Substitutions in a minibinder against a DUF5655 domain-containing protein

Target, a DUF5655 domain-containing protein from Actinomycetota: MNQETWTIDDHLEGKPDTSVALYHEFVRLVEGCGAFTYAVSKSMITVKGTRRGFAGAKPDARGLRGYFDIQRTIGDDARITSVAPYTKRLYVHAFRISDLAELDEEFAGWLREAYEVGQGGHLGAFREGES

Starting binder, 90 residues: KKFKITIWLPDEDEDEYDPAELIRIYKNFLKNFAESMGSKGEFETSEDKKKVTLYIEDDDYNLDEIKDDFKALAKERGFNFSRVTIEELD

A model of the two together, with the target as the first chain:
Amino acid sequence: MNQETWTIDDHLEGKPDTSVALYHEFVRLVEGCGAFTYAVSKSMITVKGTRRGFAGAKPDARGLRGYFDIQRTIGDDARITSVAPYTKRLYVHAFRISDLAELDEEFAGWLREAYEVGQGGHLGAFREGES
Amino acid sequence: KKFKITIWLPDEDEDEYDPAELIRIYKNFLKNFAESMGSKGEFETSEDKKKVTLYIEDDDYNLDEIKDDFKALAKERGFNFSRVTIEELD
Repeated sequence: MNQETWTIDDHLEGKPDTSVALYHEFVRLVEGCGAFTYAVSKSMITVKGTRRGFAGAKPDARGLRGYFDIQRTIGDDARITSVAPYTKRLYVHAFRISDLAELDEEFAGWLREAYEVGQGGHLGAFREGES
Repeated sequence: KKFKITIWLPDEDEDEYDPAELIRIYKNFLKNFAESMGSKGEFETSEDKKKVTLYIEDDDYNLDEIKDDFKALAKERGFNFSRVTIEELD
């Protein structure tokens, strides 16, 4: 069926201007990390590096929710709604934000850590032997 | 609408993975998937610890969309599940 393809514009359509602005600022922070590509599904807009997806975002009526994968856990932070081990080396962090000020330098740092995962940085020393 | 997603653990390739740890990892993947849909789910682990099942209730998705989104998330997150079933329940 030709309606099974989802685009970024499909996610943005009908969302509050504030949620759209949060999405665009999230993308701007990811662009600051380096080159990346998109994988878009109904449930999530995923950004991916050369080795894997490392973060995702979905605008909704309340703001922006999403996730990122980093090699450590983040302590208490109101923007982080859950943290869980995802592989032996990675922890998925779910987030929810409603204000542009929440996309600050600390958040940008988290996305830079996730970008390194997307480029395969978590596999560096381990990769020397293929799995 | 209600959906049942089941992921089976591999039978023989456990030398690098503790089955209990793999169950936790698979549960976390399924939890993240449910969150991406905006849904919560209810987990069931088989008595023999050979599979993990997630039950989701959602009115915005049809079965084909869930299958497509599941495959996309698994691919982008680097998972190669040996056996997965996704079913719509009445």

The site is a group of target strands and their adjoining loops. The binder's first helix lies against target Ala84 to Thr87 and reaches Ser43 and Arg65. Its second helix runs from target Lys42 past Thr46 and Lys48 to Arg52, Tyr67 and Tyr86.

All structures and binding effects described here come from computational prediction, not from experiment. Each mutant is compared with the parent sequence, meaning the best design up to that point, and every substitution is in the binder.

1. The first mutant has tryptophan in place of Ile25 and tyrosine in place of Phe79. Ile25, in the first helix, rests on target Tyr86 and Thr87, while Phe79, in the loop after the second helix, also meets Tyr86. The pair is expected to help binding, and this mutant becomes the parent sequence. Trp25 keeps the old contacts and extends to target Lys88, and Tyr79 adds a hydrogen bond to the backbone of Tyr86. Either the broader ring or the added hydroxyl could account for the gain.

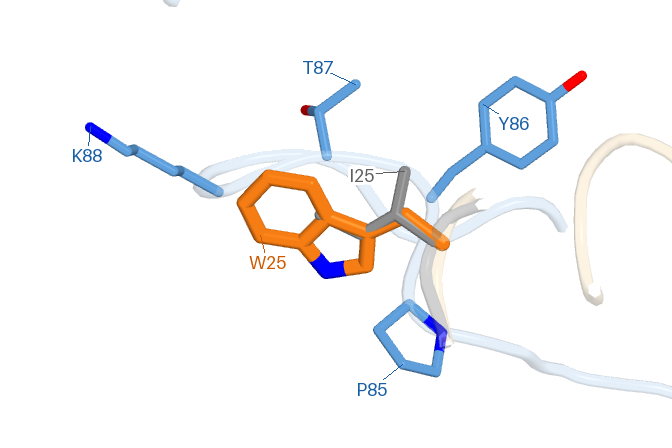
Tryptophan in place of Ile25 beside target Pro85, Tyr86, Thr87 and Lys88, with the old side chain gray, the new one orange and target residues blue. Only one of the repeated predictions is pictured each time, with dashes for its possible hydrogen bonds; some don't hold up in repeat predictions, and the text doesn't count them.

2. Glycine goes in place of Arg24, tyrosine in place of Asp69 and alanine in place of Arg77. Arg24 touches target Pro85, and binder Asp69 hydrogen-bonds to the target's Lys42–Ser43 loop. Arg77, in the second helix, lies against target Tyr67 and Tyr86, hydrogen-bonds to Tyr86 and Arg52, and forms a salt bridge with the target's own Asp69. These substitutions are expected to hurt badly. No reliable binding arrangement emerges, perhaps because three separate points of attachment are disturbed at once.

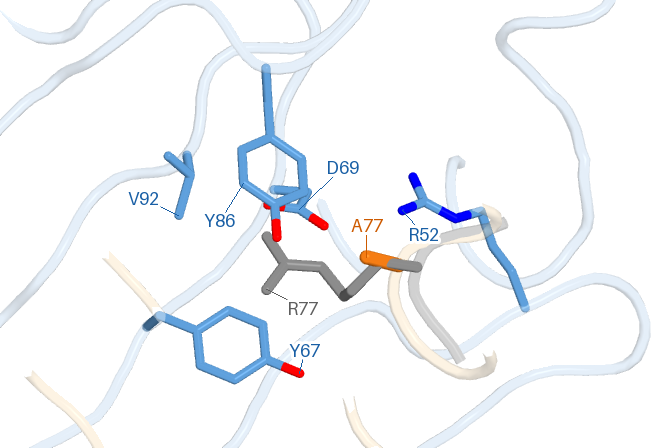
Alanine in place of Arg77, overlaid on the parent's pose, with target Arg52, Tyr67, Asp69 and Tyr86.

3. This mutant carries leucine in place of Trp25, asparagine in place of Ser36 and isoleucine in place of Glu76. Trp25 covers target Tyr86 to Lys88, and Ser36 hydrogen-bonds to target Ser43 and Arg65. Glu76 touches target Ala39 and Thr46, pairs with Lys48 and makes a backbone hydrogen bond with Gly53. The combination is expected to hurt. The binder's placement becomes uncertain, so new contacts cannot be assigned. Leucine offers less surface than tryptophan, but the other substitutions may matter as much.

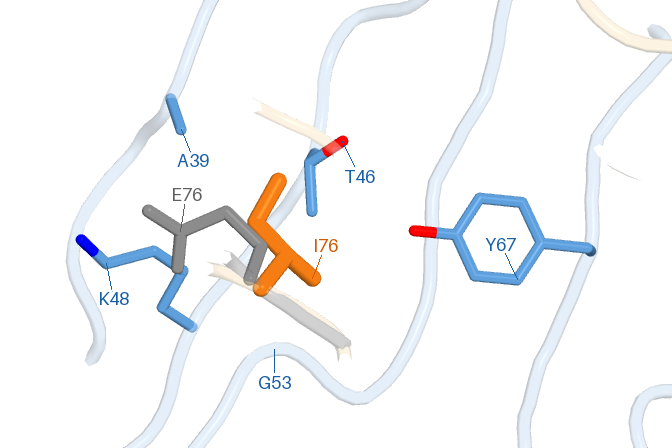
Isoleucine in place of Glu76, near target Ala39, Thr46, Lys48 and Gly53.

4. Next come lysine in place of Arg24, which contacts target Pro85, and phenylalanine in place of Met37, which only grazes target Ser43 and Arg65. A large loss of binding is expected, and the complex has no dependable pose. The parent's modest contacts at these positions do not explain so large an effect.

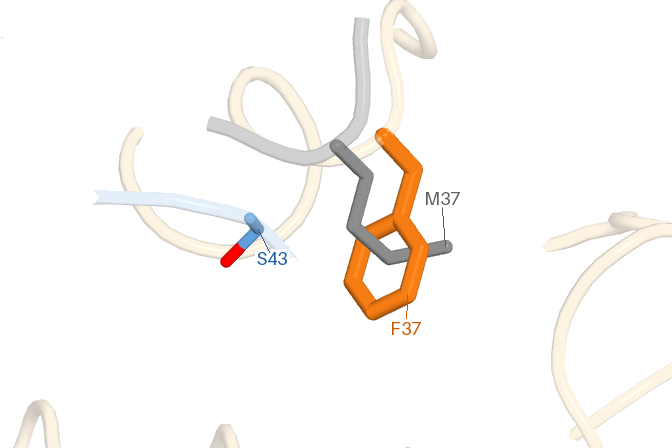
Phenylalanine in place of Met37, near target Ser43.

5. Glutamine in place of Ser36 is combined with isoleucine in place of Arg77. The serine bonds to target Ser43 and Arg65, and the arginine stretches across target Tyr67 and Tyr86. This, too, is expected to hurt severely, leaving the binder without a well-defined position. Glutamine may be too long for the space beside Ser43, or the short, branched isoleucine may fit poorly against the tyrosines.

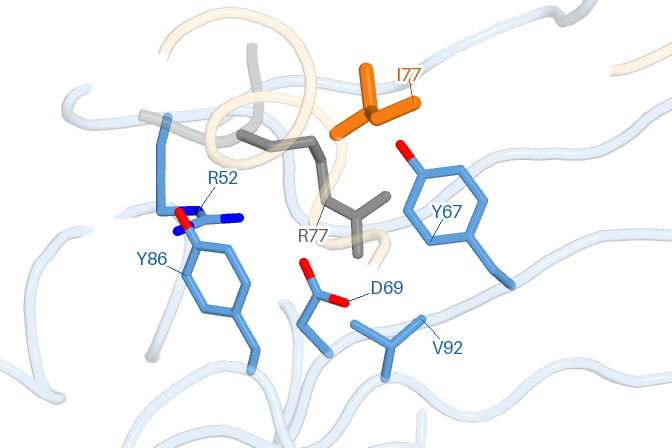
Isoleucine in place of Arg77, with target Arg52, Tyr67, Asp69 and Tyr86.

6. Glutamate is put in place of Gly78, a loop residue just beyond the second helix that scarcely reaches target Arg52. The substitution is expected to help and is carried into the parent sequence. Glu78 lies against target Arg51 and Arg52 and forms a salt bridge with Arg51, although binder Arg77 loses its backbone hydrogen bond to Arg52. An acidic side chain facing two arginines is the likely source of the gain.

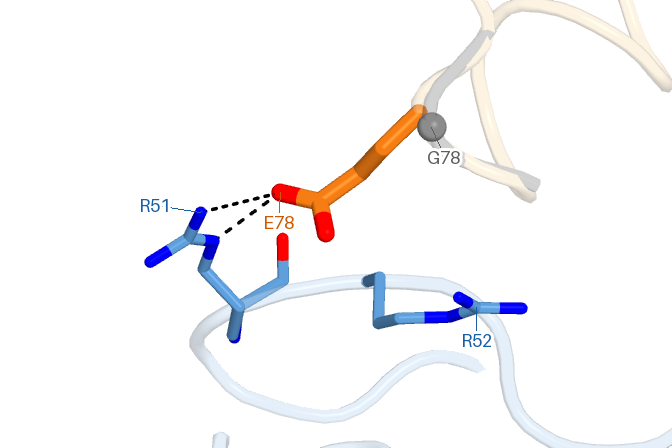
Glutamate in place of Gly78, beside target Arg51 and Arg52.

7. Two substitutions fall in the first helix: histidine in place of Asn32 and leucine in place of Met37. Asn32 makes only glancing contact with target Tyr67, Tyr86 and Val92, as Met37 does with Ser43 and Arg65. Predicted binding is about the same, so the parent sequence stands. His32 settles against all three of its neighbors, while Leu37 remains marginal. Binder Arg77 loses its hydrogen bond to target Tyr86, which may cancel the benefit of closer packing.

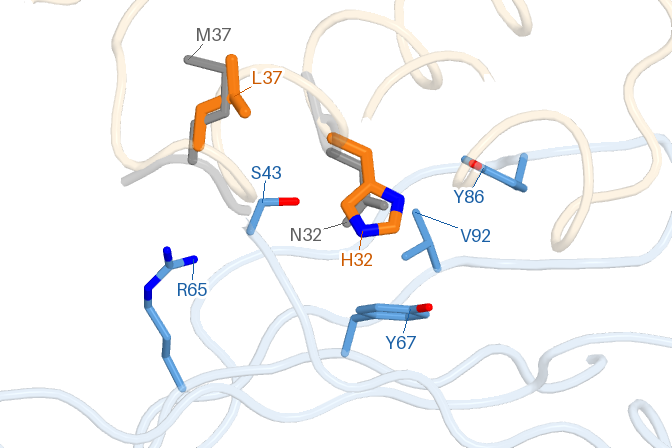
Histidine in place of Asn32 and leucine in place of Met37, with target Ser43, Arg65, Tyr67, Tyr86 and Val92.

8. Here methionine stands in place of Asn32 and lysine in place of Glu35. The asparagine sits loosely by target Tyr67, Tyr86 and Val92, and the glutamate's backbone hydrogen-bonds to target Arg65. Little change in binding is expected, and neither substitution is kept. Met32 contacts those three residues and target Ala94, while Lys35 retains the backbone bond and adds a hydrogen bond to target Ser82. More contacts evidently need not mean a better prediction.

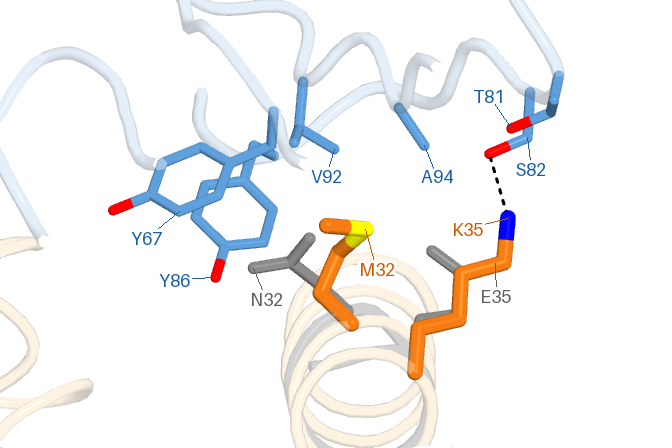
Methionine in place of Asn32 and lysine in place of Glu35, with target Tyr67, Ser82, Tyr86, Val92 and Ala94.

9. The mutant has threonine in place of Asp60 and glutamate in place of Arg77. Binder Asp60, in a loop, makes a backbone hydrogen bond to target Lys42, and Arg77 contacts both target tyrosines and target Asp69. The pair is expected to hurt greatly. No convincing pose is found. Glutamate would bring a negative charge near target Asp69, a plausible cause, though the threonine may contribute.

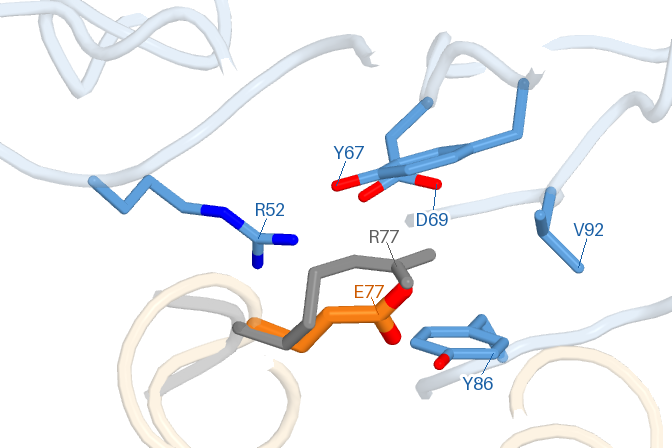
Glutamate in place of Arg77, overlaid on the parent's pose, with target Arg52, Tyr67, Asp69 and Tyr86.

10. Three consecutive residues change, with tyrosine in place of Glu76, threonine in place of Arg77 and arginine in place of Glu78. In the parent they form salt bridges with target Lys48, Asp69 and Arg51, respectively. The expected harm is large, and the binder no longer docks in a trustworthy way. Arg78 would face two target arginines, Tyr76 may crowd the region around target Thr46, and Thr77 has little reach. Their effects cannot be separated.

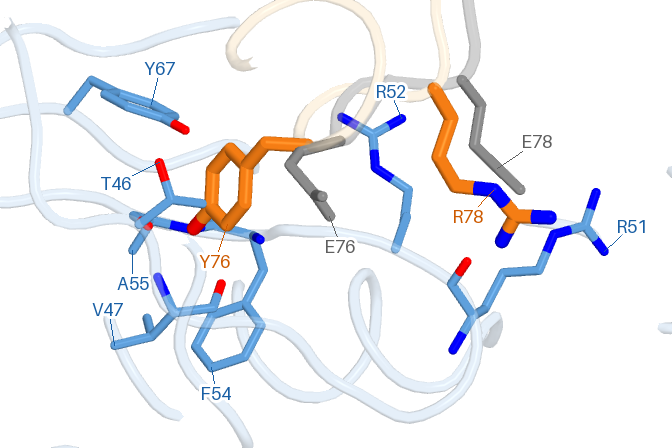
Arginine in place of Glu78 and tyrosine in place of Glu76, overlaid on the parent's pose, with target Thr46, Arg51, Arg52 and Tyr67.

11. Arginine goes in place of Tyr61, a loop residue that leans on target Lys42 and Ser43 and hydrogen-bonds to the backbone of Ser43. On its own, this substitution is expected to hurt sharply. The predicted arrangement becomes unreliable. The likely reason is that a ring suited to the hydrocarbon stem of Lys42 gives way to a flexible side chain that repels its charged tip.

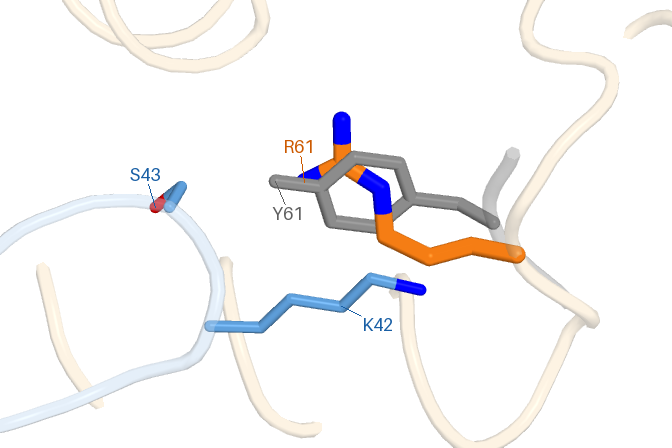
Arginine in place of Tyr61, overlaid on the parent's pose, with target Lys42 and Ser43.

12. Leucine in place of Phe29 accompanies alanine in place of Glu35. Phe29, in the first helix, touches target Tyr86, and Glu35 bonds through its backbone to target Arg65. Together they are expected to hurt considerably, with no clear pose remaining. Alanine could still make the backbone bond and leucine is still hydrophobic, so the contacts offer no simple explanation.

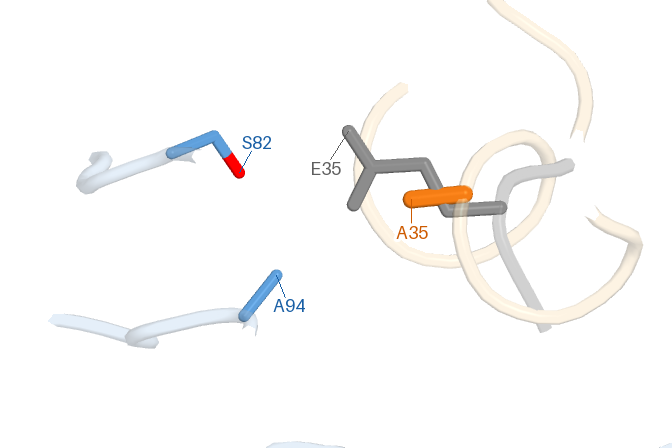
Alanine in place of Glu35, near target Ser82 and Ala94.

13. Two loop positions change, with glutamine in place of Gly38 and valine in place of Tyr79. Gly38 just brushes target Arg65, while Tyr79 lies against target Tyr86 and bonds to its backbone. Predicted binding suffers heavily. Gln38 gains contact with Arg65, and Val79 still touches Tyr86 but cannot make the hydrogen bond. Binder Trp25 also loses target Lys88, and binder Tyr61 stops packing against target Ser43. The missing hydroxyl may be responsible, as may the loss of a flexible glycine at the end of the first helix.

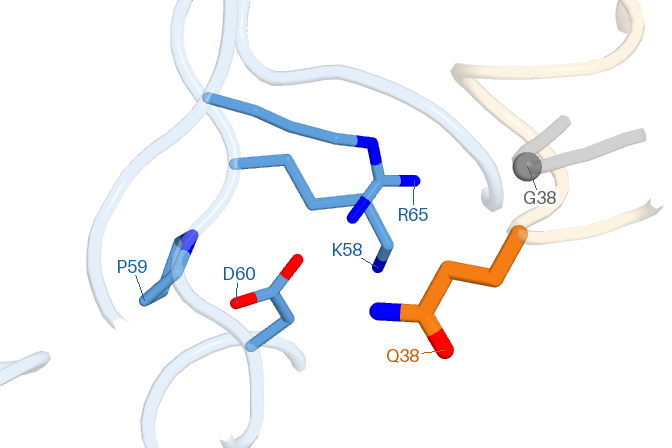
Glutamine in place of Gly38, with target Lys58, Pro59, Asp60 and Arg65.

14. Lysine in place of Glu35, whose backbone bonds to target Arg65, now appears alone. It is expected to hurt, and the parent sequence is retained. As in mutant 8, Lys35 keeps that bond and adds one to target Ser82. A positive charge near Arg65 may cost more than the new bond returns. The comparison also suggests that Met32 offset this penalty in mutant 8.

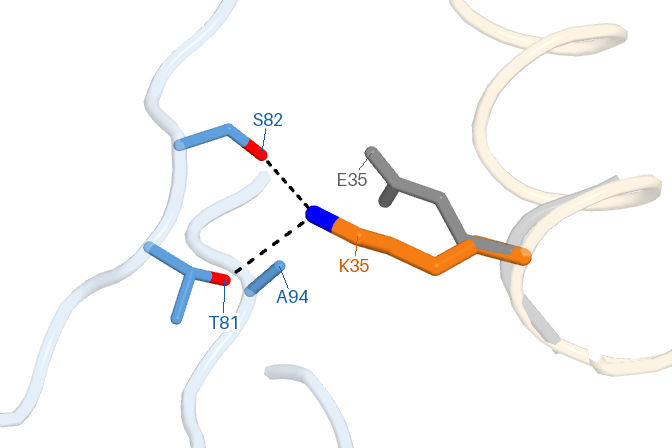
Lysine in place of Glu35, near target Thr81, Ser82 and Ala94.

15. This mutant has valine in place of Ser36 and asparagine in place of Glu76. Ser36 hydrogen-bonds to target Ser43 and Arg65, while Glu76 contacts target Ala39, Thr46, Lys48 and Gly53. The substitutions are expected to help, and both enter the parent sequence. Val36 trades the hydrogen bond with Ser43 for packing against target Ser43, Met44 and Tyr67, keeping its backbone bond to Arg65. Asn76 retains Thr46 and the backbone bond with Gly53 but gives up the salt bridge. Elsewhere, binder Asn32, Glu35 and Arg77 gain contacts with target Val92, Ser82 and Arg52, respectively, while target Tyr86 loses its contact with Phe29 and its hydrogen bond with Arg77. Compact side chains may let the helices seat better, though neither substitution is tested alone.

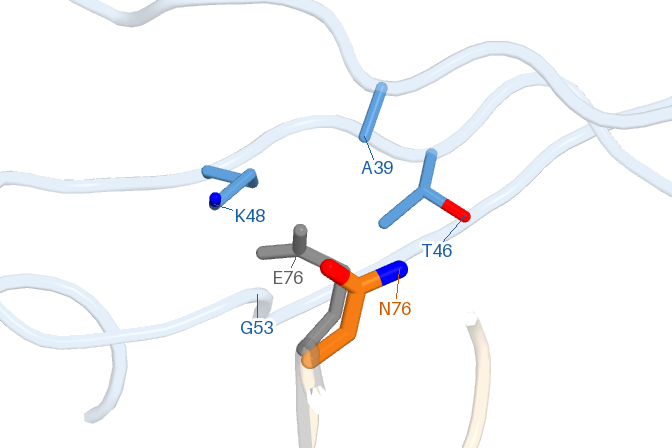
Asparagine in place of Glu76, with target Ala39, Thr46, Lys48 and Gly53.

16. Isoleucine goes in place of Phe29, histidine in place of Asn32 and methionine in place of Arg77. In this parent, Phe29 has no stable target contact and Asn32 touches target Val92. Arg77 contacts target Tyr67 and Tyr86 and pairs with target Asp69, but lies close to the like charge of Arg52. The trio is expected to help and is kept. Ile29 restores contact with Tyr86, and His32 spans Tyr67 and Val92. Met77 rests on Tyr86 and regains the backbone bond to Arg52, while binder Val36 loses Tyr67. The salt bridge is therefore dispensable in this setting. Methionine may work because it is long and unbranched, like arginine, without repelling Arg52, but the three substitutions share the credit.

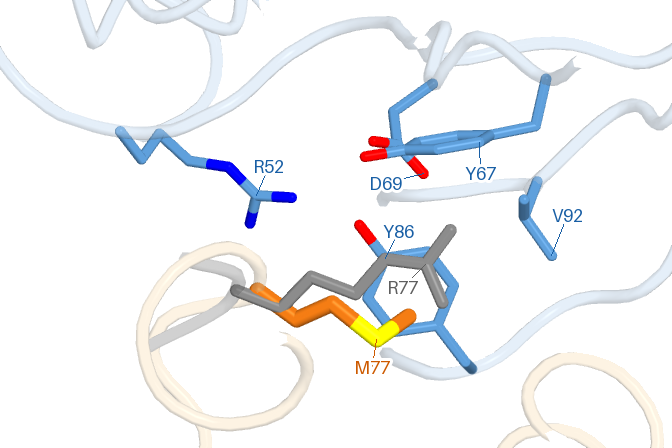
Methionine in place of Arg77, with target Arg52, Tyr67, Asp69 and Tyr86.

Mutant 16 is the best design overall. Its interface is confidently modelled, and it is predicted to bind far better than the starting design.

Final binder: KKFKITIWLPDEDEDEYDPAELIRWYKNILKHFAEVMGSKGEFETSEDKKKVTLYIEDDDYNLDEIKDDFKALAKNMEYNFSRVTIEELD

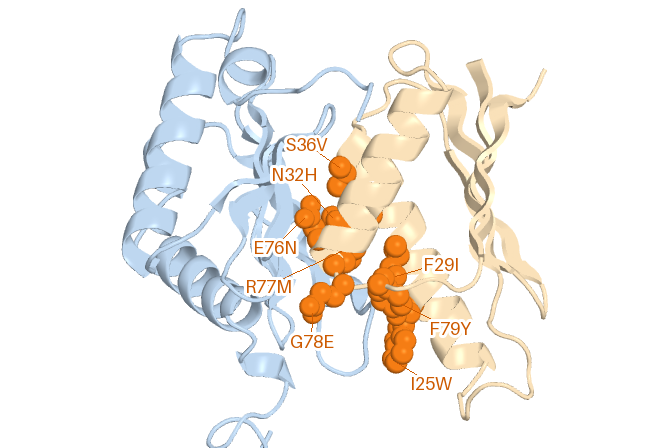
The final complex, with the target pale blue, the binder pale orange and the side chains that differ from the start as orange spheres.

The predictions favor a binder that surrounds target Tyr86 with aromatic and hydrophobic side chains: tryptophan at 25, isoleucine at 29, methionine at 77 and tyrosine at 79, which also bonds to the target backbone. Histidine at 32 covers target Tyr67 and Val92. Compact residues, valine at 36 and asparagine at 76, fit beside target Met44 and Thr46, respectively, while keeping backbone hydrogen bonds. These preferences all come from combined substitutions.

The clearest single-position evidence concerns the target's basic residues. The predictions favor glutamate at 78 facing target Arg51 and Arg52, glutamate over lysine at 35 near Arg65, and tyrosine over arginine at 61 against Lys42. Binder Asp60, Glu65 and Asp69 also hold the Lys42 loop in the final model. Added positive charge near these basic residues is best avoided. Short or acidic side chains at 77, longer polar ones at 36, bulky hydrophobic ones at 76 and replacements of Arg24 appear only in mutants predicted to bind worse, although always alongside other substitutions.